Nanobody replacements against a barstar domain protein

The target is a barstar (barnase inhibitor) domain-containing protein from Bacteroidaceae.

Target sequence: MIMDDFKIDIFEQETGNSFPLFYTLNKKETCNLYNHFCDKMNIKELHVSSFELFQRKGVPLNDFNALNEEFKFMNLLSFLKVNCDFIFINWDNFQTIDKMCTQDFSNYFYDIWFPSSDDILLFSFYMDFIIMIRHDGVIYYIK

Starting nanobody, numbered sequentially rather than by an antibody scheme: EVQLVESGGGVVQPGGSLRLSCVASRINFEYSRMAWYRQTPGNQRDWLATIRFGGIKNYADSVKGRFTVSRDNAKNTVYLQMNSLRPEDTALYYCRDLNNGYWGQGTLVTVSS

A model of the two together, with the target as the first chain:
Amino acid sequence: MIMDDFKIDIFEQETGNSFPLFYTLNKKETCNLYNHFCDKMNIKELHVSSFELFQRKGVPLNDFNALNEEFKFMNLLSFLKVNCDFIFINWDNFQTIDKMCTQDFSNYFYDIWFPSSDDILLFSFYMDFIIMIRHDGVIYYIK
Amino acid sequence: EVQLVESGGGVVQPGGSLRLSCVASRINFEYSRMAWYRQTPGNQRDWLATIRFGGIKNYADSVKGRFTVSRDNAKNTVYLQMNSLRPEDTALYYCRDLNNGYWGQGTLVTVSS
Repeated sequence: MIMDDFKIDIFEQETGNSFPLFYTLNKKETCNLYNHFCDKMNIKELHVSSFELFQRKGVPLNDFNALNEEFKFMNLLSFLKVNCDFIFINWDNFQTIDKMCTQDFSNYFYDIWFPSSDDILLFSFYMDFIIMIRHDGVIYYIK
Repeated sequence: EVQLVESGGGVVQPGGSLRLSCVASRINFEYSRMAWYRQTPGNQRDWLATIRFGGIKNYADSVKGRFTVSRDNAKNTVYLQMNSLRPEDTALYYCRDLNNGYWGQGTLVTVSS
């Protein structure tokens, strides 16, 4: 649960508002997305971390960096000509995946992704696209 | 191995001012979300102010207009400027790295005549 009490408490403390709605996938749902990922990446199973694999196979996106003050996640999706109503956030090797409204993820991006701390993979349900945002703001994608 | 070291606490009369400093080591300070808290005996730590990378600041209602948070990334230092101090501001003041949850050891501020 990387969308943990710590991030929620900070958000509610700073804003006085409830944290945006999200759903943490159960084991069966996580396995399903893992299988979609393996199919998309044309692998049988992971032998290295999903982040390490994605750095090898993904396309670096030099025009964007998540540490840029002007960065908006919805602008990244528009640039890539993709969209989804719900974004899935893989915090690790498909052990913890959160689902939330894509617009909320974009609006509250820095309350969810913490610079220097978080590496994340982001995808649509059927893996129409996969985006990695590294803790240093570097972005890779596969479409 | 992360260290957050607060300084600048002391005794001041009501209406006075103090500037607290927190020097951070072994964190990626430039991109850290830094905060100030305070604690009185028998109570939980109260959030006072946050400064994000990029300079966005948030304040608790109890200190808005009197306290100012700032940072100097070249010195790995976050500051709390406290003006118009009141006896109820007497507390142990902590800085915190909100990206990683680390706390400093605190610096004592006493506001009394």

All structures and binding effects here are computed, not measured, so they may be mistaken.

1. The first mutant is N58Y, in the nanobody's CDR2, where the asparagine only grazes the target's E14. The replacement is predicted to stabilize the complex, and this mutant becomes the baseline. Y58 rests against E14, while the binder's R33 picks up the target's F114 and loses its salt bridge to D111. A glutamate has a nonpolar stem beneath its charged tip, and a flat ring probably covers that stem better than a small amide can.

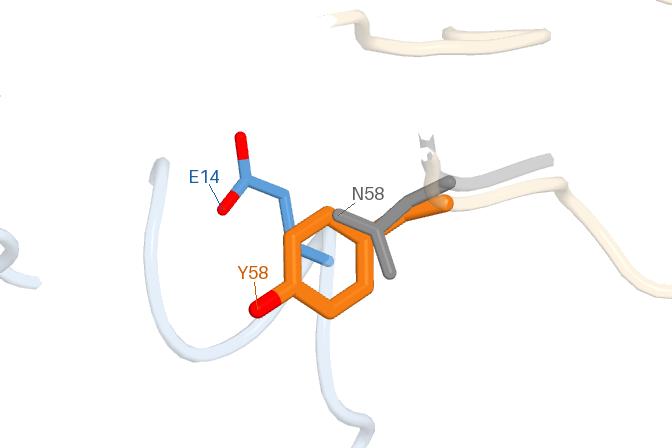
N58Y beside the target's E14, with the old side chain in gray, the new one in orange and target residues in blue. In every panel, a dashed line is a polar contact in that particular model; some don't hold up in repeat predictions, and the text doesn't count them.

2. Next, T50G in CDR2 is paired with N100D in CDR3. T50 lies against the target's E14 and hydrogen-bonds to it, and N100 hydrogen-bonds to the target's S117. The pair ranks far lower than the baseline and is dropped. No reliable binding arrangement emerges, so there are no new contacts to inspect. Glycine removes the side chain that meets E14, and aspartate brings negative charge toward an already acidic target. Either could be responsible.

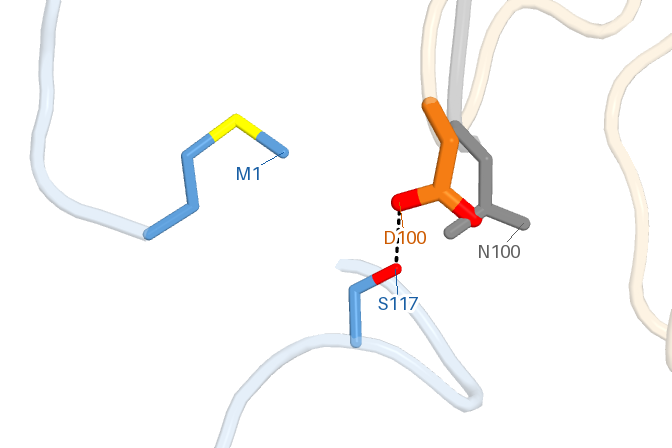
N100D with the target's M1 and S117.

3. F53L alters a CDR2 ring that sits against the target's L67, Y110 and P115. This mutant underperforms in silico, so F53 stays. Leucine only brushes L67 and P115 and no longer reaches Y110, and the binder's N28 also loses its hydrogen bond to the target's S116. Being hydrophobic is apparently not enough here: the patch seems to need the reach and broad face of a ring.

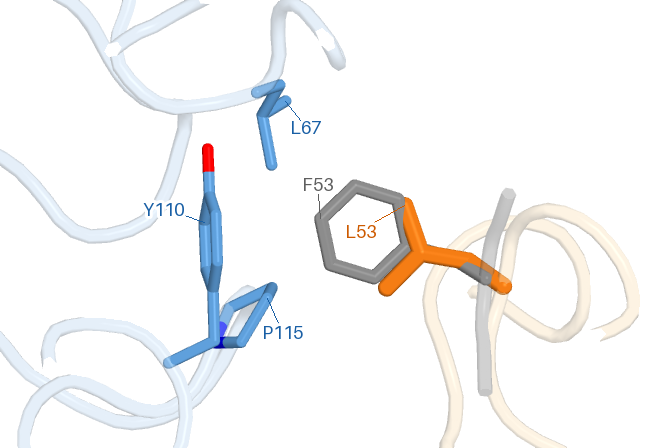
F53L with the target's L67, Y110 and P115.

4. N28Q in CDR1 comes together with R52Y in CDR2. In the baseline, N28 hydrogen-bonds to the target's S116, and R52 forms salt bridges with the target's E14 and D111. The combination is predicted to destabilize the complex severely and is discarded. Its placement on the target is too uncertain to read. Glutamine keeps the amide but holds it farther out, while tyrosine gives up the positive charge. Losing the charge is the more obvious suspect, though this mutant cannot separate the two effects.

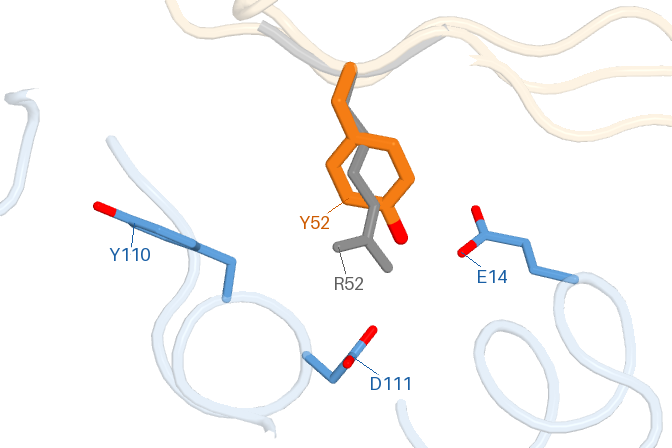
R52Y laid onto the earlier design's pose, with the target's E14, Y110 and D111.

5. Here R52Y is combined with G55P. R52 is the partner of the target's E14 and D111, whereas G55, also in CDR2, has no lasting contact with the target. The mutant falls far below the baseline in the ranking, and neither replacement is kept. Again the prediction yields no trustworthy complex. Besides the missing charge, proline restricts the backbone where glycine allowed great freedom, so it could distort the loop without touching the target at all.

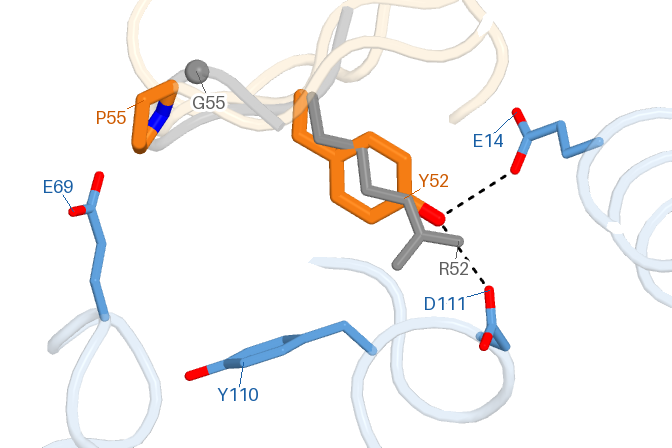
R52Y and G55P with the target's E14, E69, Y110 and D111.

6. This mutant carries R52M and Y58F, replacing the arginine that pairs with the target's E14 and D111 and the tyrosine that leans on E14. It underperforms badly in silico, leaving the baseline unchanged. No dependable pose is found. Methionine is long and flexible like arginine but cannot form a salt bridge, whereas phenylalanine removes only a hydroxyl. On chemical grounds, position 52 is the likelier source of trouble.

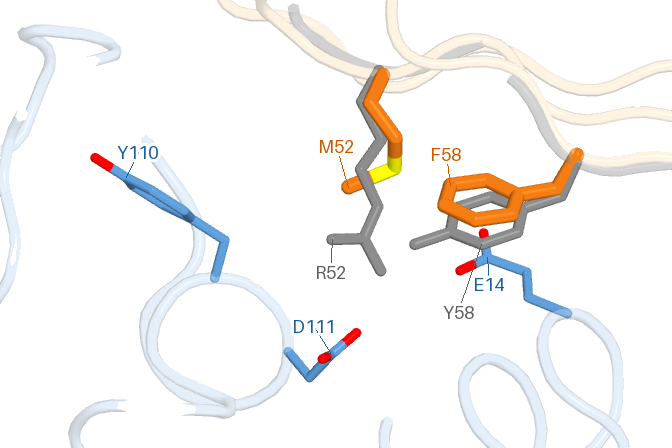
R52M and Y58F laid onto the earlier design's pose, with the target's E14, Y110 and D111.

7. T50Y and N100Y put tyrosines in place of the threonine that hydrogen-bonds to and lies against the target's E14 and the asparagine that hydrogen-bonds to its S117. A large destabilization of the complex is predicted, and both are set aside. The model cannot place this nanobody with any certainty. Together with mutant 2, this suggests that position 50 needs a small polar side chain, with glycine offering too little and tyrosine too much. However, position 100 changes in both mutants as well.

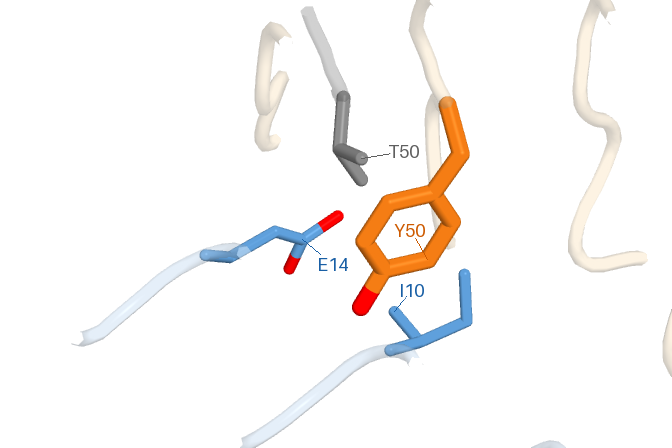
T50Y with the target's I10 and E14.

8. R33Y is a single replacement in CDR1. The baseline's R33 hydrogen-bonds to the backbone of the target's Y110 and lies against F114. The mutant ranks about level with the baseline, which retains R33. Tyrosine preserves both interactions and also reaches the target's P115, but the binder's F53 loses touch with L67. The gain and loss may offset each other. In this background, a long side chain with a hydrogen-bond donor seems to serve even without a charge.

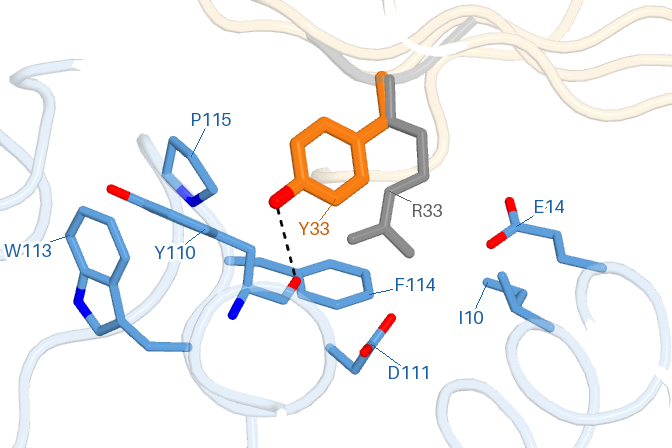
R33Y with the target's I10, E14, Y110, D111, W113, F114 and P115.

9. Y58W enlarges the ring that rests on the target's E14. It ranks lower, and tyrosine remains. W58 still lies against E14, and the binder's R33 even regains its salt bridge to the target's D111, so the contacts do not explain the drop. The bulkier indole may simply fit less comfortably.

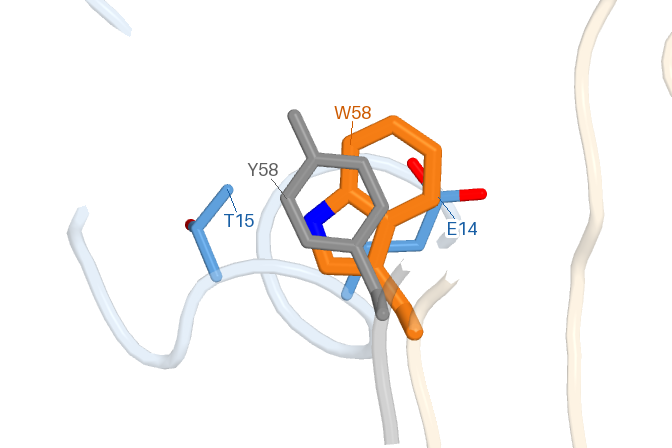
Y58W with the target's E14 and T15.

10. R52G is tried with G55Y, removing the side chain that pairs with the target's E14 and D111 and adding a ring where the binder has no steady contact. The mutant performs far worse in silico and is not carried forward. It has no convincing docked arrangement. Tyrosine, methionine and glycine at position 52 have now each accompanied a large drop, which points to their shared lack of charge. That remains an inference, since R52 is never replaced alone in these mutants.

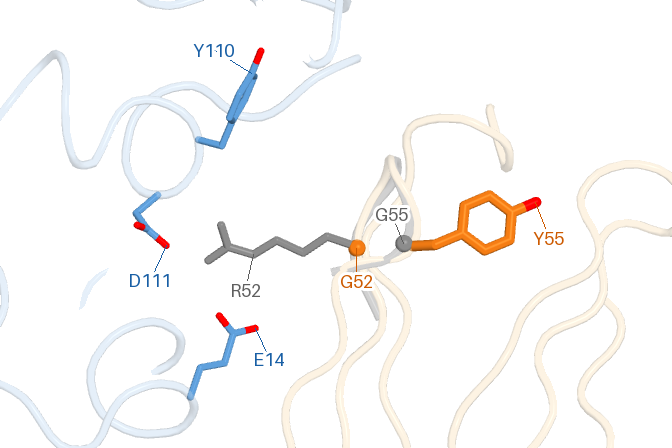
R52G and G55Y laid onto the earlier design's pose, with the target's E14, Y110 and D111.

11. R33I is combined with Y58N, a return to the starting residue. R33 contacts the target's F114 and the backbone of Y110, and Y58 contacts E14. The pair is predicted to destabilize the complex, so the baseline holds. I33 keeps F114 but cannot make the hydrogen bond, and N58 still lies against E14. Elsewhere in the binder, R52 takes up a bond to the Y110 backbone and L98 reaches the target's F6. Undoing the gain of mutant 1 could account for the result, so the cost of isoleucine itself is unclear.

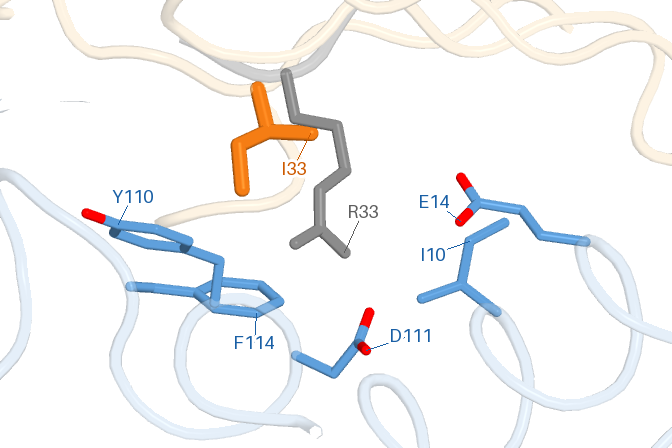
R33I with the target's I10, E14, Y110, D111 and F114.

12. Y58F, now on its own, takes the hydroxyl off the ring lying against the target's E14. Predicted stability is essentially unchanged, and the baseline keeps Y58. F58 meets E14 as tyrosine does, which suggests that the ring supplies the benefit. It also strengthens the case that R52M causes the large drop in mutant 6.

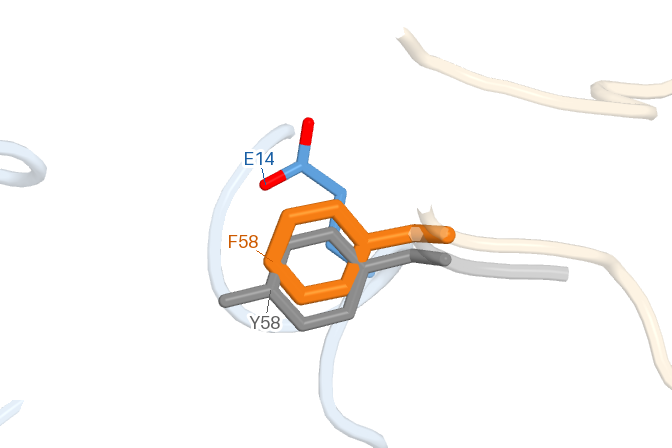
Y58F with the target's E14.

13. L98Y and N100F both fall in CDR3, where L98 touches the target's I10 and N100 hydrogen-bonds to its S117. This mutant outperforms the baseline in silico and takes its place, carrying both replacements forward. Y98 spans the target's helical residues F6 and I10 and hydrogen-bonds to Q13, while F100 lies along S116 and S117. The binder's Y31 gains contact with the target's P115, and N28 loses its bond to S116. Broader coverage of the surface plausibly outweighs the lost hydrogen bonds, but neither replacement can be credited separately.

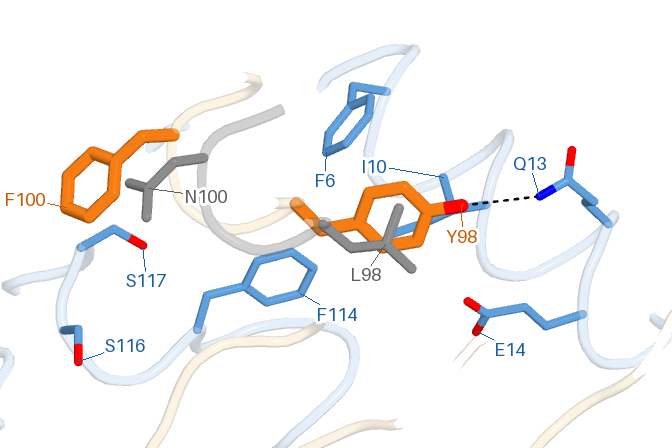
L98Y and N100F with the target's F6, I10, Q13, E14, F114, S116 and S117.

14. S32N changes a CDR1 serine that makes no consistent contact with the target. The mutant ranks far higher and becomes the new baseline. N32 hydrogen-bonds to the target's S116, the partner that N28 lost in the previous step. The binder's Y58 also extends to the target's T15, and N99 to F114. The longer amide probably reaches a hydroxyl that serine could not, and the additional contacts hint that the whole interface settles more closely.

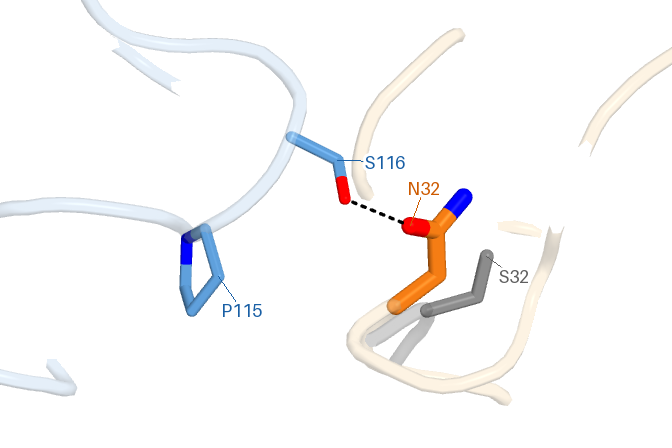
S32N with the target's P115 and S116.

15. Y58H replaces the ring that now covers the target's E14 and T15. The complex is predicted to be less stable, so Y58 is retained. Histidine stays against E14 and hydrogen-bonds to its backbone but loses T15. The binder's R33 gains the target's I10 while giving up its bond to the Y110 backbone. A smaller, more polar ring seems to cover this spot less well, despite its new hydrogen bond.

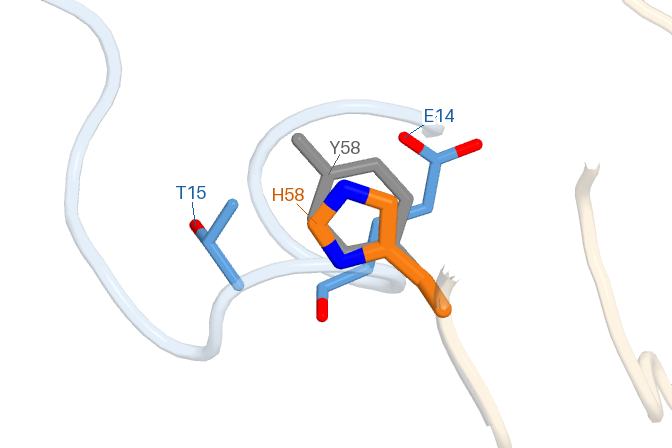
Y58H with the target's E14 and T15.

The best design overall is mutant 14, which carries S32N, N58Y, L98Y and N100F. It ranks far above the starting nanobody, and its interface is predicted with confidence.

Final sequence: EVQLVESGGGVVQPGGSLRLSCVASRINFEYNRMAWYRQTPGNQRDWLATIRFGGIKYYADSVKGRFTVSRDNAKNTVYLQMNSLRPEDTALYYCRDYNFGYWGQGTLVTVSS

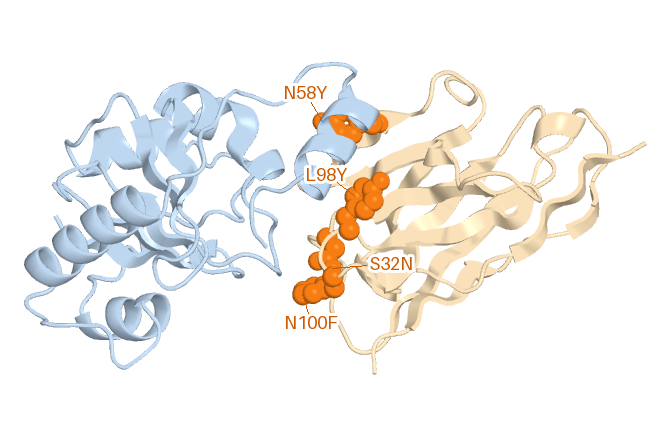
The final complex, with the target in pale blue, the binder in pale orange and the side chains that differ from the start as orange spheres.

Along the target's helical stretch from F6 to T15, the predictions favor broad side chains with a few well-placed polar groups. The binder's R96 and Y98 cover F6, and Y98 also meets I10 and Q13. W47 lies against Q13 and E14, and the small, polar T50 hydrogen-bonds to E14. Position 58 does best with tyrosine or phenylalanine, ahead of asparagine, histidine or tryptophan.

The target's acidic E14 and D111 appear to want a positive charge nearby. R33 supplies those salt bridges in the final model, although tyrosine is tolerated there in an earlier background. R52 has no steady contact in the final model, yet every mutant replacing it ranks far lower, so keeping it is the safer choice.

Around the target's L67 and P115, the models favor aromatic rings from the binder's Y31 and F53, with F53 also reaching E69 and Y110. The target's P115 to S117 loop suits the hydrogen-bonding amides of N32 and N99, with F100 alongside. The predictions argue against shrinking F53 to leucine and, less directly because these changes come only in pairs, against removing the charge at 52, putting glycine or a bulky ring at 50, or replacing G55.